Side-chain substitutions in a minibinder against a Micrococcaceae methyltransferase DNA-binding domain protein

The surface covered by the binder is largely helical, with a basic patch of arginine and lysine side chains alongside a stretch of nonpolar residues. It belongs to a methylated-DNA-[protein]-cysteine S-methyltransferase DNA binding domain-containing protein from Micrococcaceae, and the binder is a three-helix protein of 63 residues. All structures and effects described here are computed, not measured by experiment.

Target sequence: MNEAGVQEPIEYGQAVHQLARLIPAGAVLSYGDVAELLGSGGPRQVGKAMALAPGGTPWWRVLRANGSIADPLMPVALEHWNEEKLALPEKKVDMNKFRWNPTPAAWDEIDILRSSLGNPKMSEMDDEL

Starting design: QEEYFSPSMAQYMYFLLEDDEPPTEEEWEDLREFAEKMLENYEEYFGEETGEAFLELLKKILQ

Modelled complex:
Amino acid sequence: MNEAGVQEPIEYGQAVHQLARLIPAGAVLSYGDVAELLGSGGPRQVGKAMALAPGGTPWWRVLRANGSIADPLMPVALEHWNEEKLALPEKKVDMNKFRWNPTPAAWDEIDILRSSLGNPKMSEMDDEL
Amino acid sequence: QEEYFSPSMAQYMYFLLEDDEPPTEEEWEDLREFAEKMLENYEEYFGEETGEAFLELLKKILQ
């Protein structure tokens, strides 16, 4: 925190890591979904941030848009996906079925991340006056 | 205690190498740094068959 008591803006990569940790077991996002929820960036920027993620970050829940992961990761990813009961028709996750739909409580956390990046909160985009 | 490099590091490398646009010079620097670090631990994250193909990719990036 700075001298004004206002939360300092966080780096984009930190926001990506924190959002990834919010994804519950059994749900997934694409790299583009992460950028969309944060309100800025794109798949390449999210991918770089995930490459630098600290240990414990659930990397197997952030996937390509088609639900795939790079071949070298497939053995480890399959273990995680099986544990989380993600249905796997062909060593891929069905993104339409398992895409995370955040709860209101999760949206509160996402809005904190969006504000920390200088982006509008999703709650402020409702018609509440 | 934790994985030193996220498996997502390999994912990012494939993103950059599979994209229609080539990596920028800065992204090439990222690729080389990640390749060096992944060579230190590649067998823990990649099965022997997958690791061999990936090992050759890492070596090509670093040459």

The binder's first helix lies across the site, its second faces target Arg44, Lys48 and Ala51, and its third meets target Pro72. Each variant is made from, and compared with, the working design, meaning the best design so far.

P7L with E21R leaves predicted affinity about the same. In the first helix, binder Leu7 keeps proline's contacts with target Trp59 and Leu73 and also reaches Val76. Binder Arg21, in a loop, brings a like charge near target Arg44 but packs against it and retains the backbone hydrogen bond, which needs no particular side chain. Neither substitution is kept.

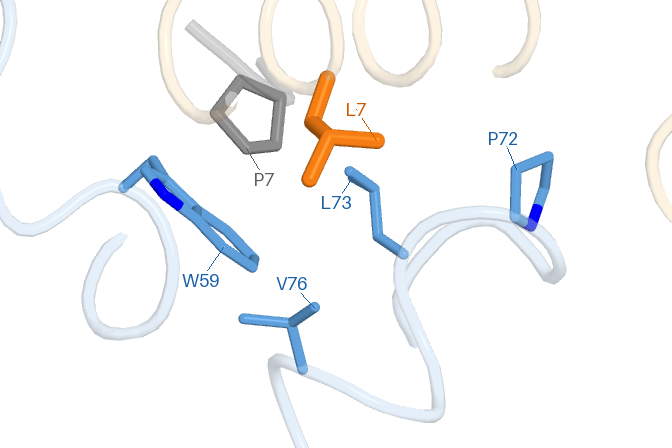
P7L beside target Trp59, Pro72, Leu73 and Val76, with the old side chain gray, the new one orange and target residues blue. In every panel, a dashed line is a polar contact in that particular model; the text follows the consensus of the predictions, so the two can differ.

Combining P7V, Y14D, L16W and Y45I is computed to be strongly unfavorable, and the binder cannot be placed reliably. Binder Tyr14 originally rests on target Ala70 and Pro72, and binder Leu16 on target Arg44. Aspartate may suit the former, nonpolar site poorly, and tryptophan may crowd the latter, but their effects cannot be separated.

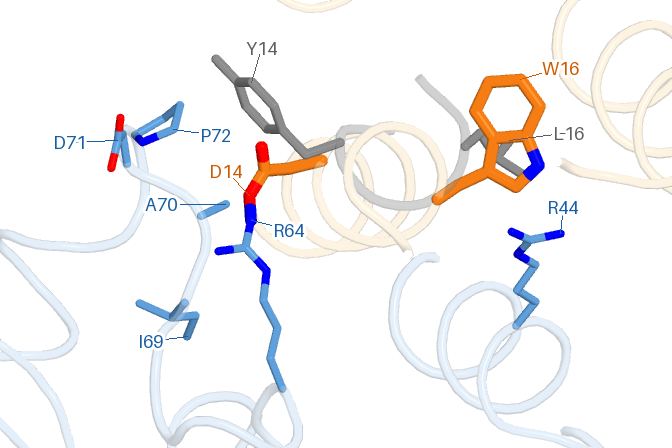
Y14D and L16W with target Arg44, Arg64, Ala70 and Pro72.

With E3N, E18T, E27M and F46Y, predicted affinity falls. Binder Glu18 trades its salt bridge to target Arg64 for a threonine hydrogen bond, and binder Glu27 trades its bridge to target Arg44 for methionine packing. Binder position 46 also loses contact with target Leu73. Weaker charge pairing with the basic patch is a plausible cause.

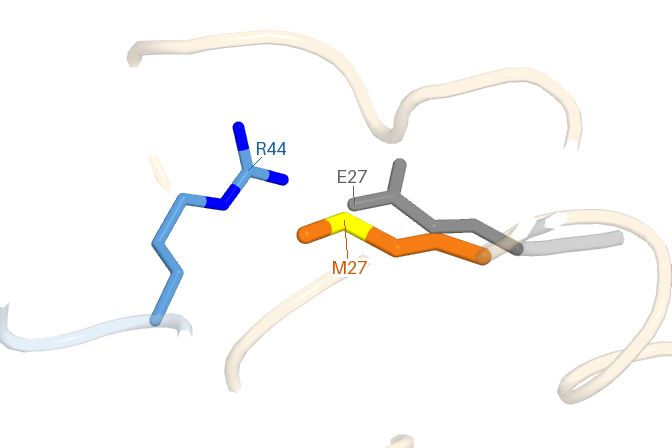
E27M next to target Arg44.

The set E2R, S6A, Y14H and D19G is predicted to impair binding, and its placement is uncertain. Glycine cannot supply the salt bridge from binder Asp19 to target Arg44 and may loosen the loop, while histidine offers less surface than tyrosine to target Ala70 and Pro72. Either could contribute.

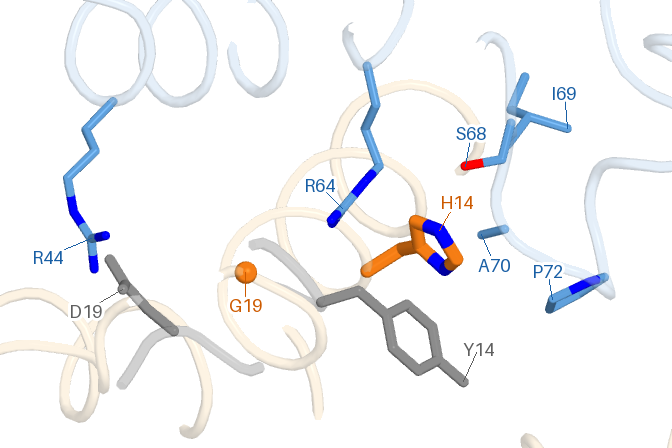
Y14H and D19G with target Arg44, Arg64, Ala70 and Pro72.

D30T alone is computed to be neutral and is not retained. Threonine in the second helix only grazes target Lys48, where aspartate forms a salt bridge. That bridge appears dispensable, perhaps because an exposed ion pair gains little over solvation by water.

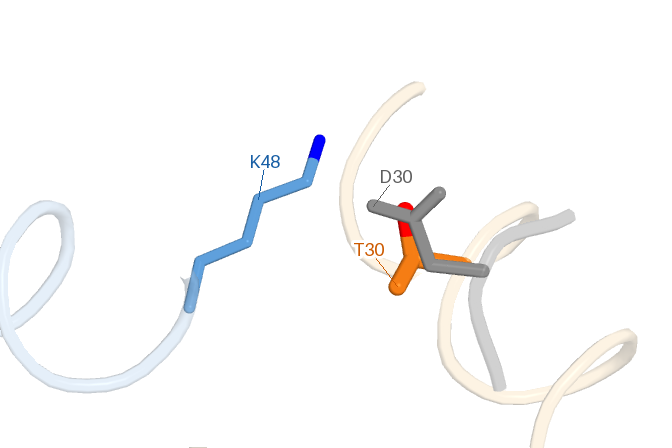
D30T beside target Lys48.

Under F15M and L16P, the modelled interface deteriorates sharply, leaving no dependable binding arrangement. The original binder residues lie against target Tyr31 and Arg44, respectively. Proline lacks the amide hydrogen used in helical bonding, so distortion of the first helix is a reasonable, though unisolated, explanation.

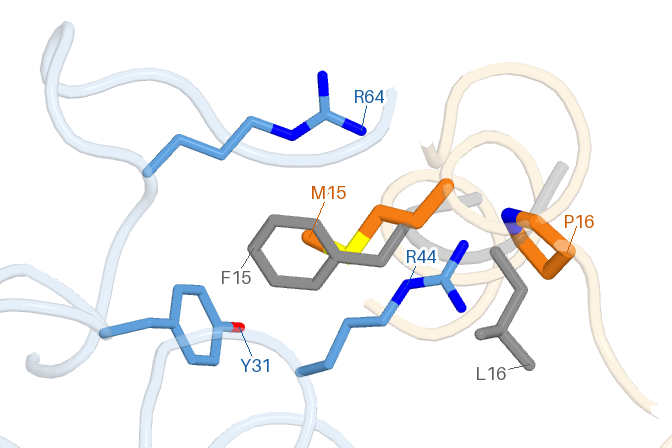
F15M and L16P, overlaid on the working design's pose, with target Tyr31, Arg44 and Arg64.

Predicted affinity holds steady with P7V and F15L. Binder Val7 preserves packing against target Trp59 and Leu73, whereas binder Leu15 gives up target Tyr31 and merely brushes Pro43 and Gly47. These nonpolar replacements seem tolerated together, but the working design stays unchanged.

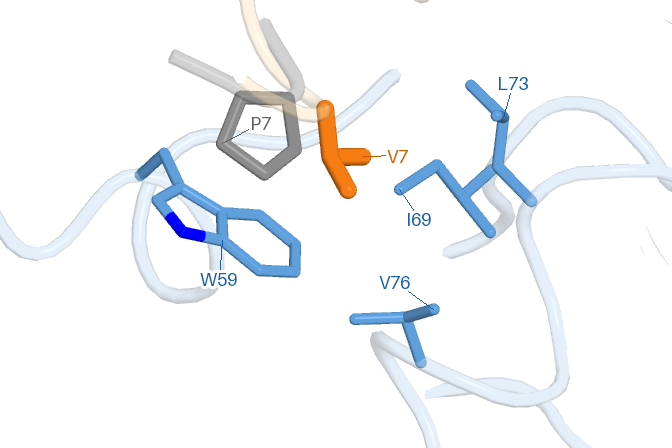
P7V among target Trp59, Ile69, Leu73 and Val76.

E2A, E3I, Y14D and F15W together are computed to be unfavorable, with no trustworthy pose. Binder positions 2 and 3 hardly engage the target beforehand. Suspicion therefore falls on the charge introduced near target Ala70 and Pro72, or on the larger ring near target Tyr31.

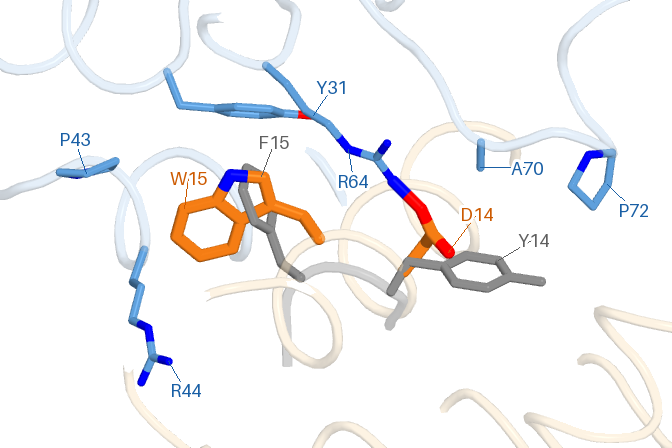
F15W and Y14D with target Tyr31, Pro43, Arg64, Ala70 and Pro72.

S6A makes no appreciable difference to predicted binding and is set aside. It removes the hydrogen bond from binder Ser6, early in the first helix, to the backbone of target Met50. The bond may matter little, or be offset by shifts elsewhere, including a new backbone hydrogen bond from binder Pro22 to target Arg44.

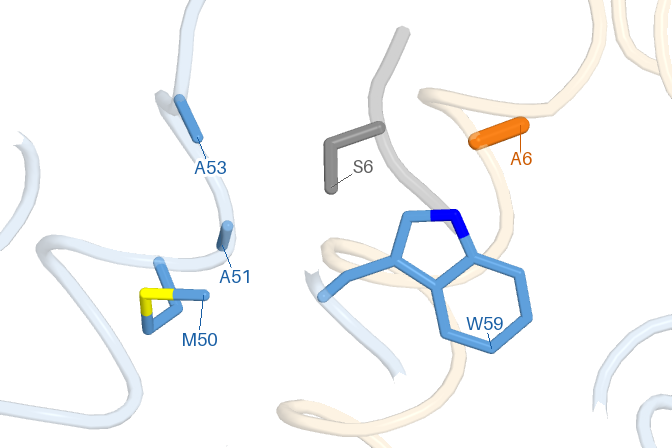
S6A near target Met50, Ala51, Ala53 and Trp59.

With Y14E, F15V, L16E and F54N, predicted affinity falls steeply and the binder's position becomes uncertain. The replaced side chains cover target Tyr31, Arg44, Ala70 and Pro72. Added negative charge apparently cannot make up for so much lost nonpolar surface, even near a basic patch.

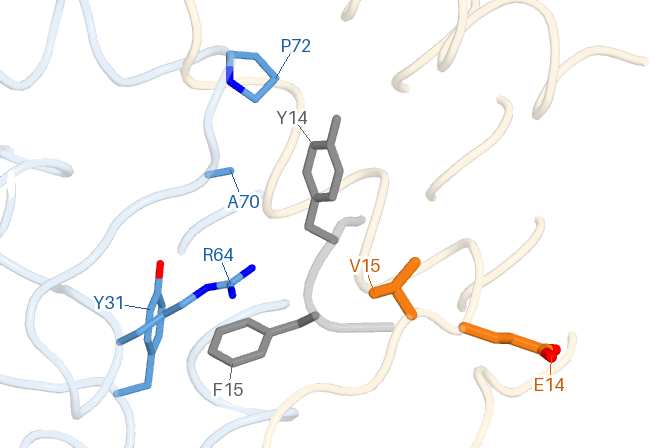
Y14E and F15V, overlaid on the working design's pose, with target Tyr31, Arg64, Ala70 and Pro72.

The combination Q1S, D30T, A53L and L55K is predicted to improve binding and becomes the working design. Binder Thr30 again forfeits the bridge to target Lys48, while binder positions 1, 53 and 55 have no consistent target contact before or after. The contacts do not explain the gain. Since D30T alone is neutral, the other substitutions probably contribute, possibly by adjusting the third helix.

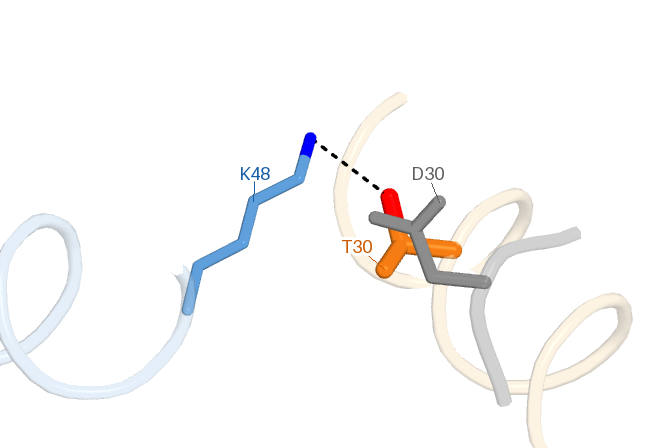
D30T and the neighboring target Lys48.

Q11E is computed to be favorable and is carried forward. Like glutamine, binder Glu11 packs against target Ile69 and hydrogen-bonds to the backbone of Ala70. From the middle of the first helix, it adds a salt bridge to target Arg64 and a hydrogen bond to target Tyr31. A carboxylate of nearly the same shape as the amide likely satisfies these donors without requiring more room.

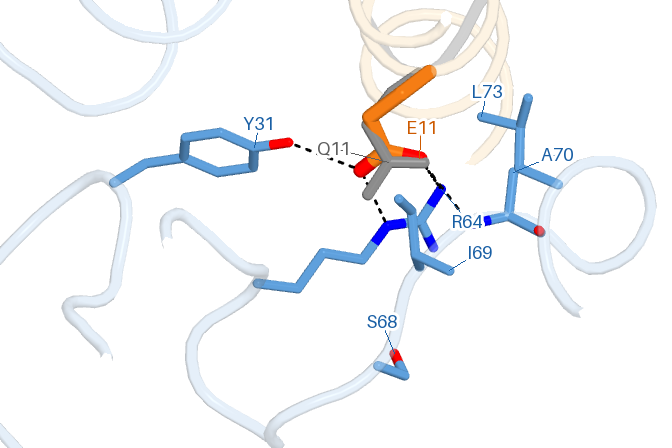
Q11E among target Tyr31, Arg64, Ile69 and Ala70.

Y12F has essentially no effect on predicted affinity, and tyrosine stays. Either ring at this first-helix position lies over target Gly47, Lys48 and Ala51, suggesting that the aromatic surface matters more than the hydroxyl.

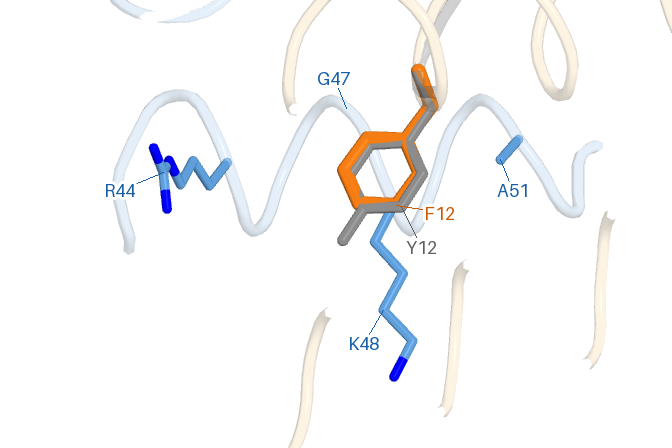
Y12F against target Arg44, Gly47, Lys48 and Ala51.

S6V, M9Y, E21Q and P23W are predicted to impair binding severely, and no reliable pose emerges. Binder Met9 normally sits on target Ala51, where a rigid ring may fit less well than a flexible chain. Replacing binder Pro23 could also disturb the loop beside target Arg44, although no single cause is established.

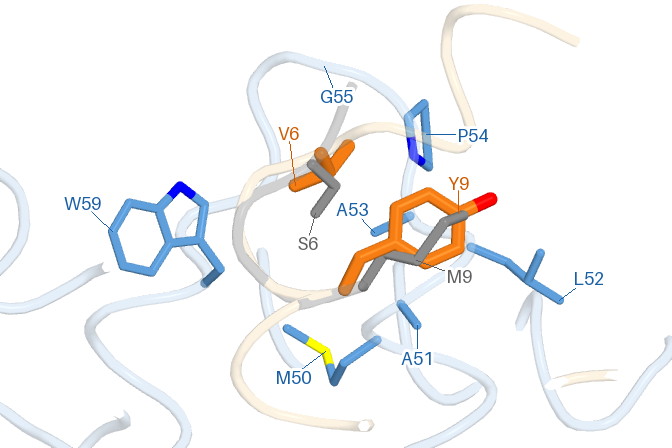
S6V and M9Y with target Met50, Ala51, Leu52 and Trp59.

On introducing E11K and T50I, the modelled interface deteriorates greatly and the placement is unresolved. Lysine puts a positive charge where binder Glu11 pairs with target Arg64, making repulsion a likely factor. The change at binder Thr50, which rests on target Pro72, may add to the loss.

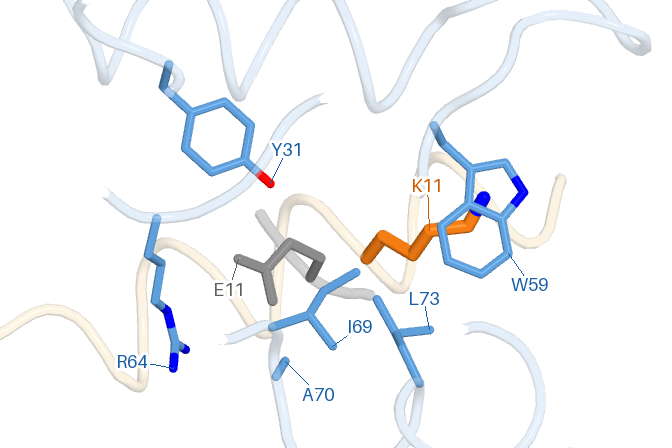
E11K among target Tyr31, Arg64, Ile69 and Ala70.

P7L paired with Y12H is computed to be highly unfavorable, again without a dependable pose. Leucine at binder position 7 is tolerated in an earlier background, which points tentatively to Y12H. The smaller, more polar histidine may cover target Gly47, Lys48 and Ala51 less well than tyrosine or phenylalanine.

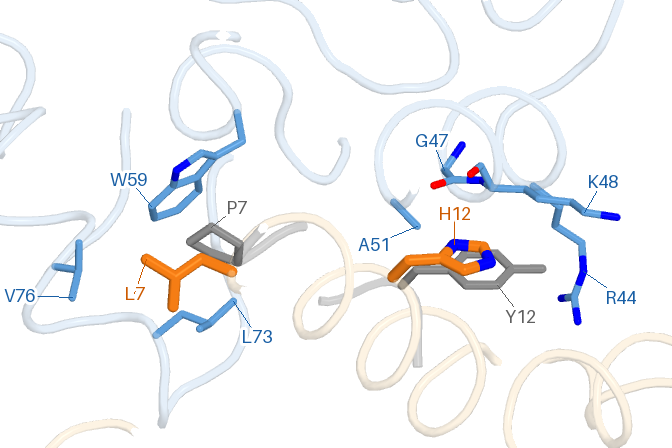
Y12H and P7L with target Gly47, Lys48, Ala51, Trp59 and Leu73.

With F5R and F54V, predicted affinity rises, and both enter the working design. Neither phenylalanine has a stable target contact beforehand. Binder Arg5 now lightly touches target Ala51 and Ala53, and binder Val54 skims target Leu73. Elsewhere, binder Tyr14 gains packing with target Leu73, binder Phe34 with target Lys48, and binder Thr50 hydrogen-bonds to the backbone of target Pro72. The benefit may thus be indirect, arising from how the helices settle.

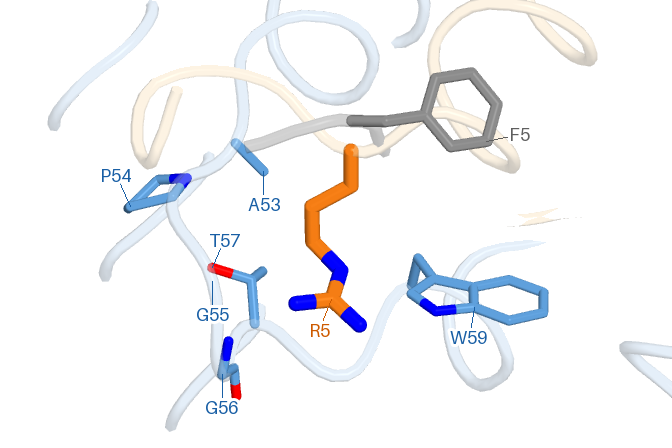
F5R near target Ala53, Pro54, Gly55 and Trp59.

A10P causes a large fall in predicted affinity. Binder Ala10 packs against target Leu73, which proline scarcely reaches, and binder Phe15 and Phe34 lose contact with target Arg64 and Lys48, respectively. These distant losses are consistent with proline distorting the first helix.

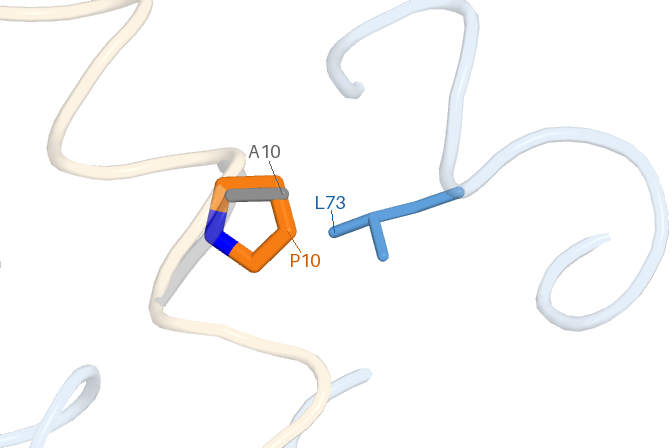
A10P beside target Leu73.

P7M with L57Y is predicted to impair binding greatly. Binder Met7 extends the packing from target Trp59 to Leu73 and Val76, but binder Tyr14 loses target Leu73 and binder Phe34 loses target Lys48. Binder Tyr57, like the leucine before it, makes no lasting target contact. Methionine may displace useful packing, or tyrosine may disturb the binder's fold.

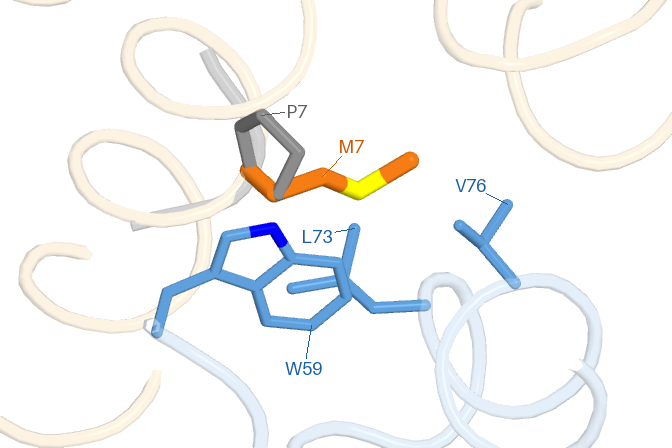
P7M with target Trp59, Leu73 and Val76.

The best design overall carries Q1S, F5R, Q11E, D30T, A53L, F54V and L55K. Its predicted binding is far better than that of the starting design, and its interface is modelled with confidence.

Final design: SEEYRSPSMAEYMYFLLEDDEPPTEEEWETLREFAEKMLENYEEYFGEETGELVKELLKKILQ

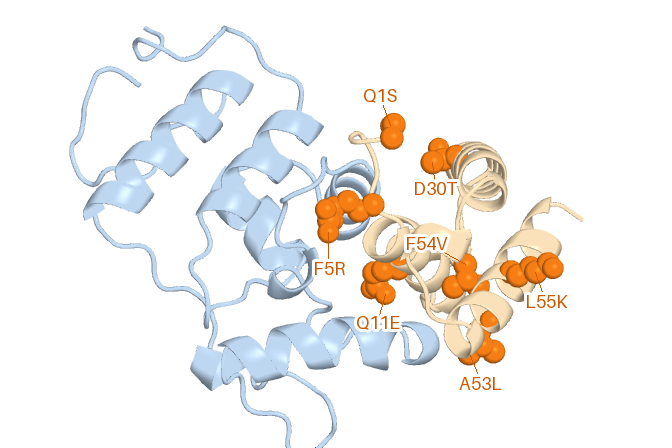
The final complex, with the target pale blue, the binder pale orange and side chains that differ from the start as orange spheres.

The predictions favor an intact first helix with glutamate at binder position 11, facing target Arg64 and Tyr31; this is the only gain traced to a single substitution. Around it, they favor tyrosine or phenylalanine at binder position 12, alanine at 10, and nonpolar bulk at 14 to 16, although the evidence for that last stretch comes from combined substitutions. Acidic binder residues at 18, 19 and 27 appear useful against target Arg64 and Arg44, while binder Phe34, Phe46 and Thr50 support the flanks. Arg5 with Val54 is favored as a pair in the binder, and the hydroxyls at 6 and 12 and the charge at 30 seem optional. The predictions argue against proline at 10 and, less directly, against proline at 16, positive charge at 11, and smaller polar residues at 12 or 14. Extra reach from position 7 toward target Val76 brings no computed gain in the combinations examined.